Client: Which surface does my nanobody cover on the S23 ribosomal protein from Cyanophyceae?

The target, possibly one domain: MSQFLTRKQRYIIDQLPIRLGGIAANLARVNSFGKNPKNSKLVASLLRESAWFIEWSAPDTSLEFALELVEIQRQIVRWLADWSRIWNDELEREIVLAKSQNWSESLLIRSGLLEP

The starting nanobody: QVQLQESGGGLVQAGGSLRLSCAASGRTSSNKAMGWFRQAPGKEREFVATINWSSGSTYYTDSVKGRFTISRDNAKNTVYLQMNSLKPDDTAVYYCAAAPVPFIKGVPAYFYDYWGQGTQVTVSS

Predicted complex (target, then binder):
């Protein structure tokens, strides 16, 4: 694999279950790394990457699932548009972490990676 | 924020056995799955086995099924790889890894956030 592939090119090589698992992993990382208030930039980058991965995977999912993914993406974009305020408000930050964890668990189930 | 330390590697004759250990320390509550990868000289790192931390469910690459067993000790935050009927093809550096989601299947290495330094396993013919 060439090191010069774009992030999108590297991501879309994987099959859909793995791609959905990648979104789930990033959202779990938002929850775990976000418990440290110093990780603002890291958490924002994980959310941004999650939104990109959703954009690159949703077309390959059913209409119902794609609509769920787009709702997650919309919320992520709204948070990022106001990130300094969101991150510096403890209640808002905790909502980001909790919602991200819930989304991670749901996506992982839908991915099929929890089954042998 | 998580440190992984492998031990138990070494030199063994074909047909022999080794048991690898990997102790996790630090903020281990984020470790939802742990696993083993290996890298032979001139090859890419490959998946060997994984264990779902809470359920204990396991998954193995085909070449080690029936010979290798992954297990865990929750109280010690330690995962083990019991390697039986070792073959020269099993010669590699074995890496312990931890992931933030509780998947069961073999997934690419980039899913794993924390890695040990590796322990050498050499199987002589």
């Amino acid at each position: 694999m060439s090191q010069f592939l774009t992030r999108k090119q590297r991501y879309i090589i994987d099959q859909l279950p793995i791609r959905l698992g990648g979104i789930a992993a990033n959202l779990a990382r938002v929850n775990s790394f976000g418990k440290n208030p110093k990780n603002s930039k890291l958490v924002a980058s994980l959310l941004r990457e999650s939104a990109w991965f959703i954009e690159w995977s949703a077309p390959d999912t059913s209409l119902e699932f794609a609509l769920e993914l787009v709702e997650i993406q919309r919320q992520i974009v709204r948070w990022l548009a106001d990130w300094s305020r969101i991150w510096n408000d403890e209640l808002e930050r905790e909502i980001v972490l909790a919602k991200s964890q819930n989304w991670s668990e749901s996506l992982l189930i839908r991915s099929g990676l929890l089954e042998p | 924020q998580v440190q992984l330390q492998e031990s138990g590697g070494g030199l063994v004759q074909a047909g022999g056995s080794l048991r690898l250990s990997c102790a996790a320390s630090g903020r281990t509550s984020s470790n939802k799955a742990m696993g083993w990868f290996r890298q032979a000289p001139g090859k890419e790192r490959e998946f060997v086995a994984t264990i779902n931390w809470s359920s204990g469910s396991t998954y193995y690459t085909d070449s080690v099924k029936g010979r290798f067993t992954i297990s865990r000790d929750n109280a010690k935050n330690t995962v083990y790889l019991q390697m039986n009927s070792l073959k020269p093809d099993d010669t590699a550096v074995y890496y312990c890894a931890a992931a933030p989601v509780p998947f069961i299947k073999g997934v690419p290495a980039y899913f794993y956030d924390y890695w040990g330094q590796g322990t050498q396993v050499t199987v002589s013919s």

Consultant: A helical face from Ile18 to Lys35, nearby Asp14 and Leu108, and the tail from Gly112 to Pro116, mainly through its CDR3 loop. Numbering is sequential along each chain, following no antibody scheme. All structures and outcomes here are computed, with no experimental check. Each candidate is compared with the parent, the best design so far.

Client: Does Pro100Leu/Lys105Val tighten or loosen binding?

Consultant: Tightens it, by the prediction, so this becomes the parent. In CDR3, Leu100 extends proline's packing on target Arg29 to Ala28 and Ser32. Val105 keeps target Leu113 but loses lysine's hydrogen bonds to the tail. Either edit could be responsible.

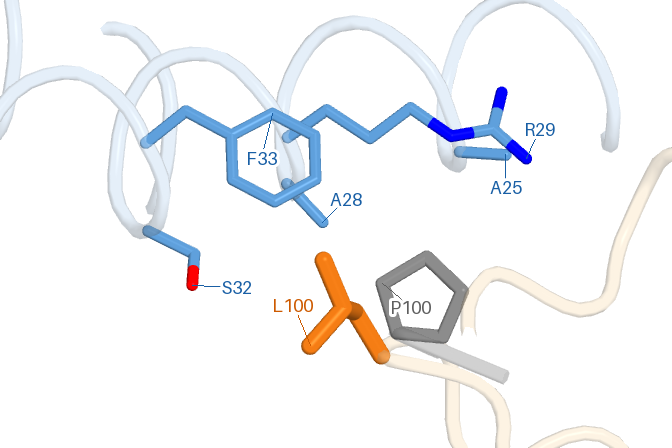
Pro100Leu by target Ala28, Arg29 and Ser32, with the old side chain gray, the new orange and target residues blue. In every panel, a dashed line is a polar contact in that particular model; the discussion ignores those that don't recur across predictions.

Client: If built, would Leu100Ser beat the parent?

Consultant: Probably not; it is predicted to fall short. Serine holds no steady contact, seemingly too small and polar to replace leucine against target Ala28, Arg29 and Ser32.

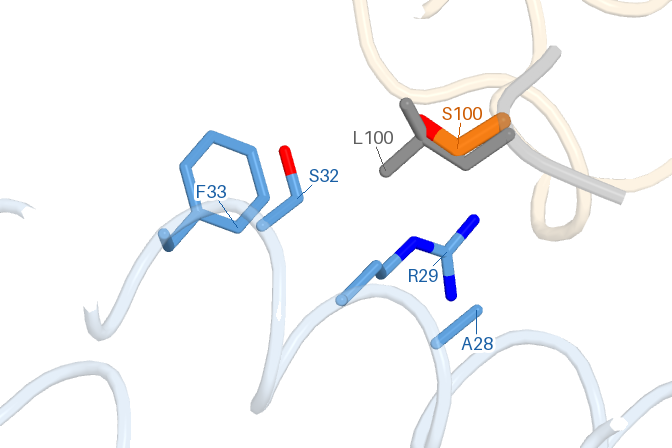
Leu100Ser by target Ala28, Arg29, Ser32 and Phe33.

Client: Is Ser30Asp/Tyr110Arg a gain-of-binding candidate?

Consultant: Yes, a predicted gain, and both edits carry forward. In CDR1, Ser30 only grazes target Ser32; aspartate hydrogen-bonds to it and forms a salt bridge with target Lys35. In CDR3, Arg110 turns tyrosine's hydrogen bond with target Asp14 into a salt bridge. Matching charges plausibly outweighs binder Ile104's lost backbone bond to target Leu113.

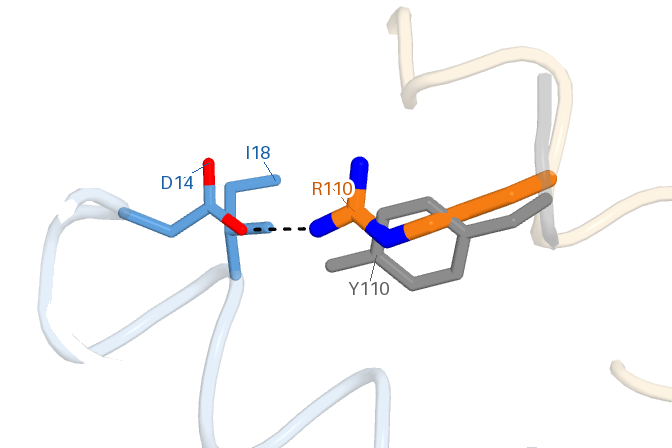
Tyr110Arg by target Asp14 and Ile18.

Client: Tell me plainly whether Tyr59Phe/Leu100Ala helps or harms.

Consultant: Harms, and badly, in the prediction. Position 59, in CDR2, has no steady contact either way. Alanine keeps only Ala28 of leucine's target partners, losing Arg29, Ser32 and Phe33, so that edit is the likelier cause.

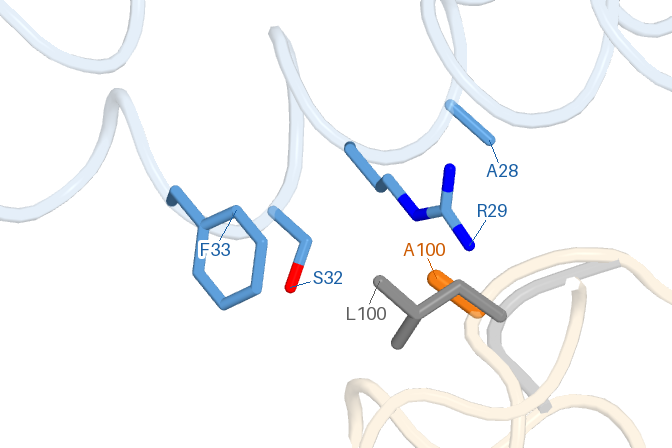
Leu100Ala by target Ala28, Arg29, Ser32 and Phe33.

Client: With Ile104Val/Asp113Leu, is binding tighter or looser?

Consultant: Looser, as modelled. Val104 adds tail contacts beyond target Leu114, including the backbone bond. But leucine at binder position 113, also in CDR3, trades the salt bridge with target Arg29 for mere packing on Arg29 and Phe33. I suspect the missing charge.

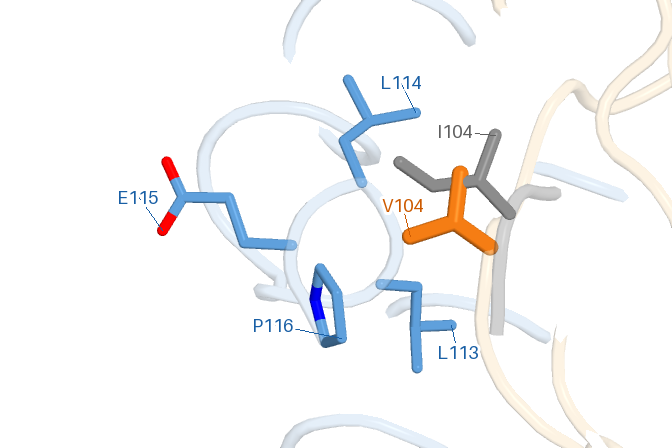
Ile104Val by the target's Leu113 to Pro116.

Client: Would Ile104Thr/Val105Tyr outdo the parent?

Consultant: Probably not; they are predicted to be about even, so the parent stays. Thr104 adds hydrogen bonds to the target's tail backbone, and Tyr105 spreads beyond Leu113 onto Gly112, Glu115 and Pro116. The extra contacts bring no evident benefit.

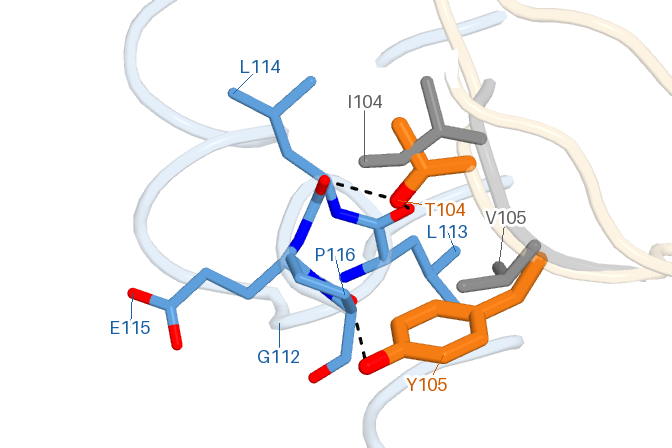
Ile104Thr/Val105Tyr by the target's Gly112 to Pro116.

Client: Does Leu100Asp/Tyr114Leu count as a gain?

Consultant: No, it is a large predicted loss. Asp100 replaces leucine's packing with a hydrogen bond to target Ser32, which binder Asp30 stops contacting. Binder position 114 loses its faint touch on target Phe33. A charge probably suits leucine's spot poorly.

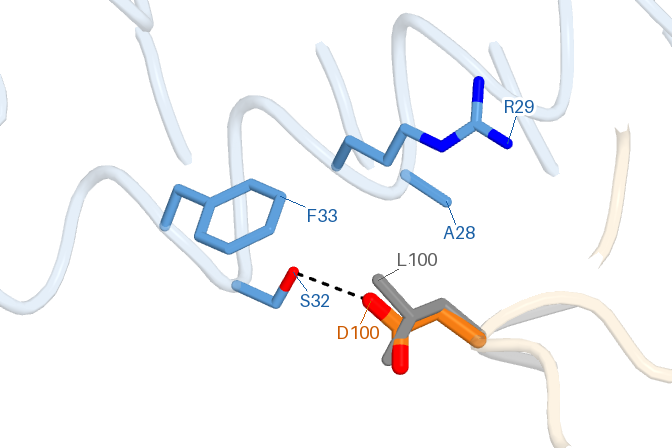
Leu100Asp by target Ala28, Arg29, Ser32 and Phe33.

Client: Does Asp30Gln/Phe111Ser help or harm?

Consultant: It harms the prediction severely, leaving no reliable placement for the binder. Gone are the charge that pairs with target Lys35 and the CDR3 ring lying on target Ile18, Gly21 and Gly22. This candidate cannot separate the two effects.

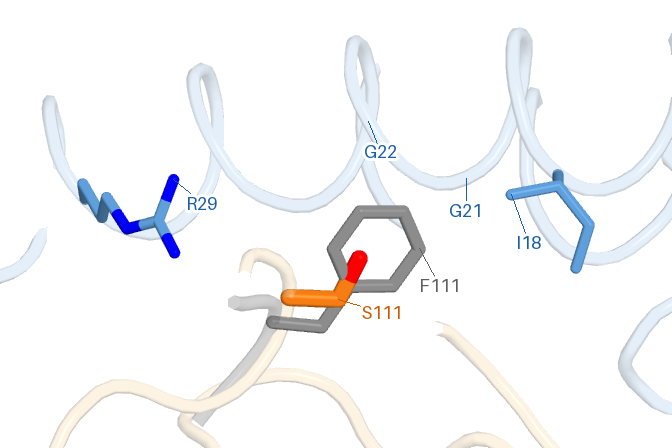
Phe111Ser by target Ile18, Gly21, Gly22 and Arg29.

Client: Does Ile104Met tighten or loosen the hold?

Consultant: Tightens it, by the look of the model, making this the parent. Methionine keeps isoleucine's packing on target Leu114 and restores the backbone bond to target Leu113. Binder Tyr59 and Val105 also reach target Pro116. Valine and threonine restore that bond too, so methionine's flexible chain may add a better fit.

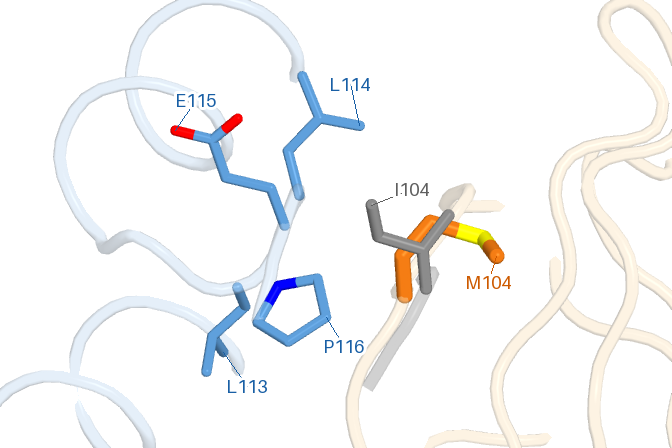
Ile104Met by the target's Leu113 to Pro116.

Client: Suppose Phe111Gly were built: would it beat the parent?

Consultant: Probably not; it is expected to fall far short, with no trustworthy binding position. Target Gly21 and Gly22 have no side chains, leaving room for a ring to lie against the helix beside Ile18. Removing that ring apparently removes an anchor.

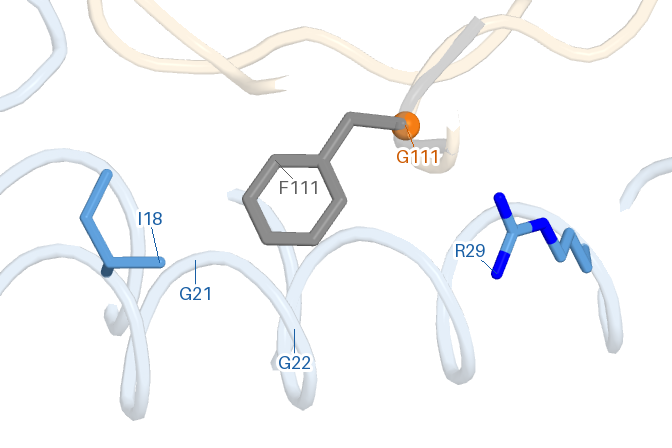
Phe111Gly, laid onto the parent's pose, by target Ile18, Gly21, Gly22 and Arg29.

Client: Should I consider Asp30Ser/Arg110Ser a gain?

Consultant: No, it loses predicted binding. The salt bridges with target Lys35 and Asp14 both vanish, though position 110 keeps its backbone bond to target Arg29. That supports the charged pair without showing which matters more.

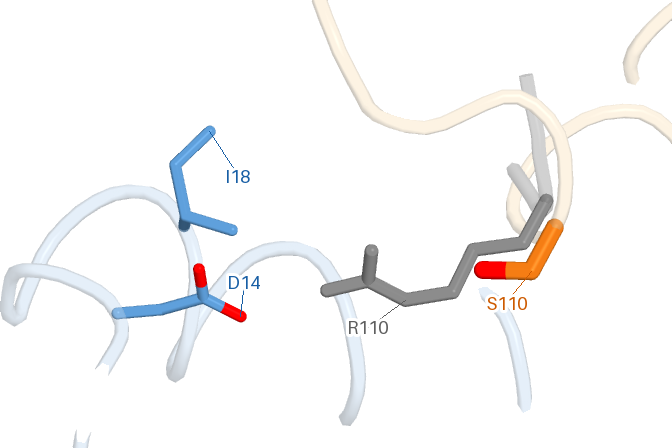
Arg110Ser by target Asp14 and Ile18.

Client: Plainly, does Asp113Lys help or harm?

Consultant: Harms, heavily, as computed. Aspartate pairs with target Arg29, which lysine would presumably repel. The binder is placed differently, with lysine bonding to the target's tail backbone instead.

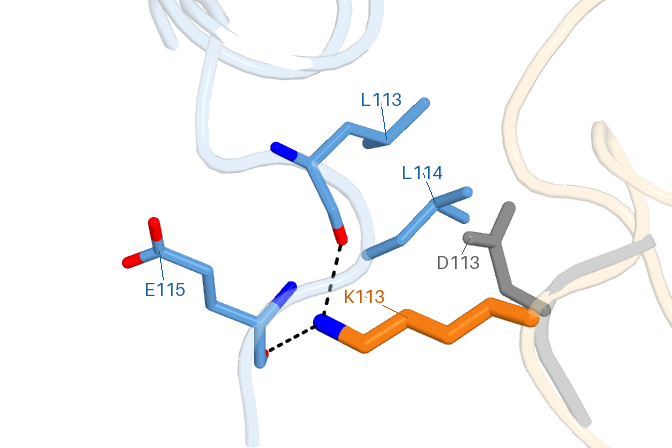
Asp113Lys by target Leu113, Leu114 and Glu115, with the old binder laid onto the new pose.

Client: Is binding tightened or loosened by Phe103Trp/Phe111Leu?

Consultant: Loosened, the prediction says. In CDR3, Trp103 keeps phenylalanine's contacts with target Gly21, Leu108 and Leu113. Leu111 only skims the helix around target Gly21 and Gly22, suggesting that a branched chain cannot replace the flat ring.

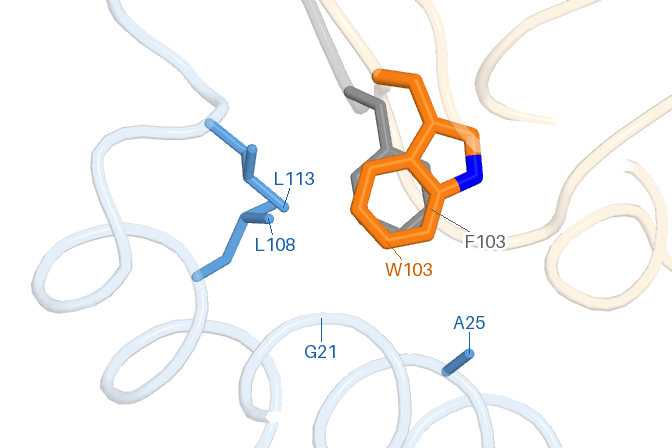
Phe103Trp by target Gly21, Ala25, Leu108 and Leu113.

Client: Would a Tyr59Leu/Leu100Phe candidate bind better than the parent?

Consultant: Probably not; it falls short in the prediction. Phe100 touches the same target residues as leucine, while binder Leu59 and Val105 both lose target Pro116. Either that loss or the bulkier ring could be the cause.

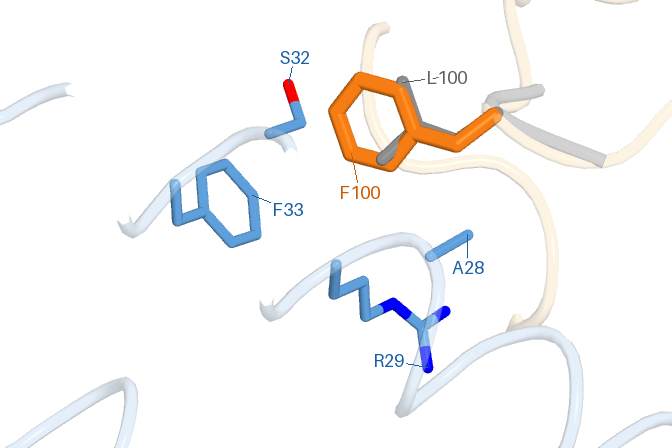
Leu100Phe by target Ala28, Arg29, Ser32 and Phe33.

Client: Does Phe103Leu/Tyr114Asp gain binding?

Consultant: No, a loss is predicted. Leu103 gives up the ring's packing on target Gly21, Leu108 and Leu113, while binder position 114 loses only a marginal contact with target Phe33. The missing ring looks more significant.

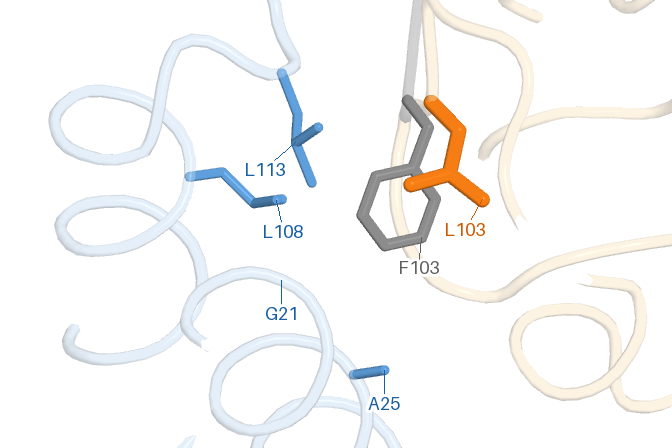
Phe103Leu by target Gly21, Ala25, Leu108 and Leu113.

Client: Is Leu100Gln helpful or harmful?

Consultant: Very harmful to predicted binding. Glutamine hydrogen-bonds to target Ser32 but loses all of leucine's packing. Since it is comparable in size, nonpolar character seems to matter here as well as bulk.

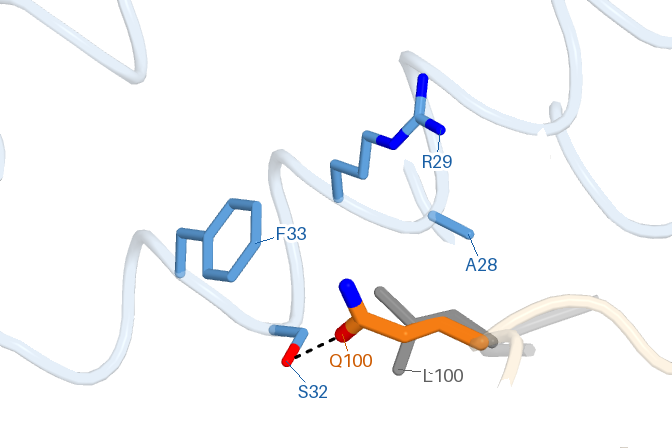
Leu100Gln by target Ala28, Arg29, Ser32 and Phe33.

Client: Does Arg27Pro tighten or loosen binding?

Consultant: Seemingly neither, as modelled, so the parent stays. This CDR1 arginine only brushes target Lys35, and proline has no steady contact, so little appears to be at stake.

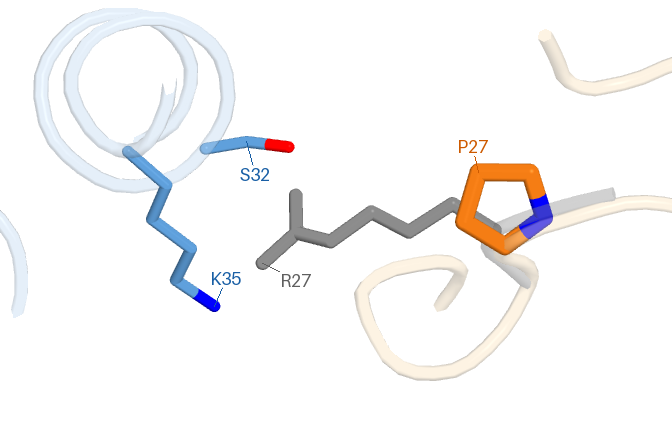
Arg27Pro by target Ser32 and Lys35.

Client: If built, would Asp113Asn beat the parent?

Consultant: Probably not; it is predicted to fall far short. Asparagine has aspartate's shape without its charge. The salt bridge with target Arg29 disappears and the binder shifts, with asparagine bonding to the backbone of target Leu113. The negative charge apparently helps fix the orientation.

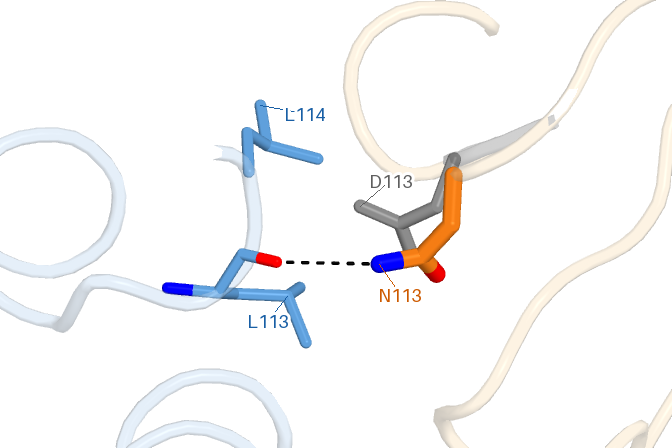
Asp113Asn by target Leu113 and Leu114, with the old binder laid onto the new pose.

Client: Which design is best overall?

Consultant: The one carrying Ser30Asp/Pro100Leu/Ile104Met/Lys105Val/Tyr110Arg. It is predicted to bind far better than the start, with a confidently modelled interface.

Its sequence: QVQLQESGGGLVQAGGSLRLSCAASGRTSDNKAMGWFRQAPGKEREFVATINWSSGSTYYTDSVKGRFTISRDNAKNTVYLQMNSLKPDDTAVYYCAAALVPFMVGVPARFYDYWGQGTQVTVSS

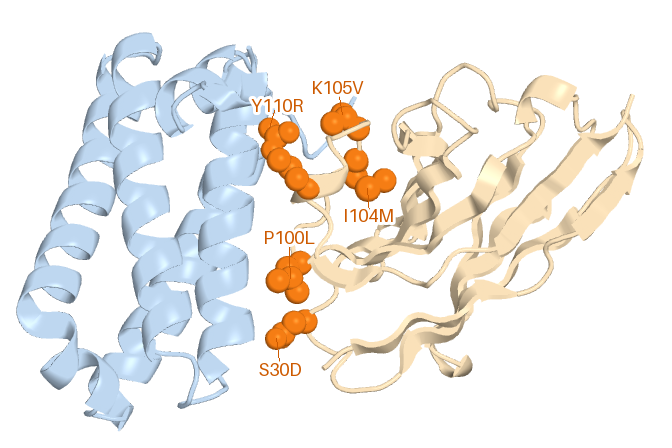
The whole final complex, target pale blue and binder pale orange, with side chains that differ from the start as orange spheres.

Client: What does this target want from a binder?

Consultant: The predictions favor nonpolar packing flanked by matched charges. They favor leucine at binder position 100, against target Ala28, Arg29, Ser32 and Phe33; phenylalanine at 111, over the helix's glycines; and probably a ring at 103, by target Leu108. Along the target's tail, they favor methionine at 104, with valine acceptable at 105.

For charges, the clearest preference is binder Asp113 facing target Arg29. Binder Asp30 and Arg110, facing target Lys35 and Asp14, are supported as a pair.

The predictions argue against small or polar residues at binder position 100, removing the ring at 111, and neutralizing or reversing the charge at 113. They also discourage trading close nonpolar packing for a lone hydrogen bond.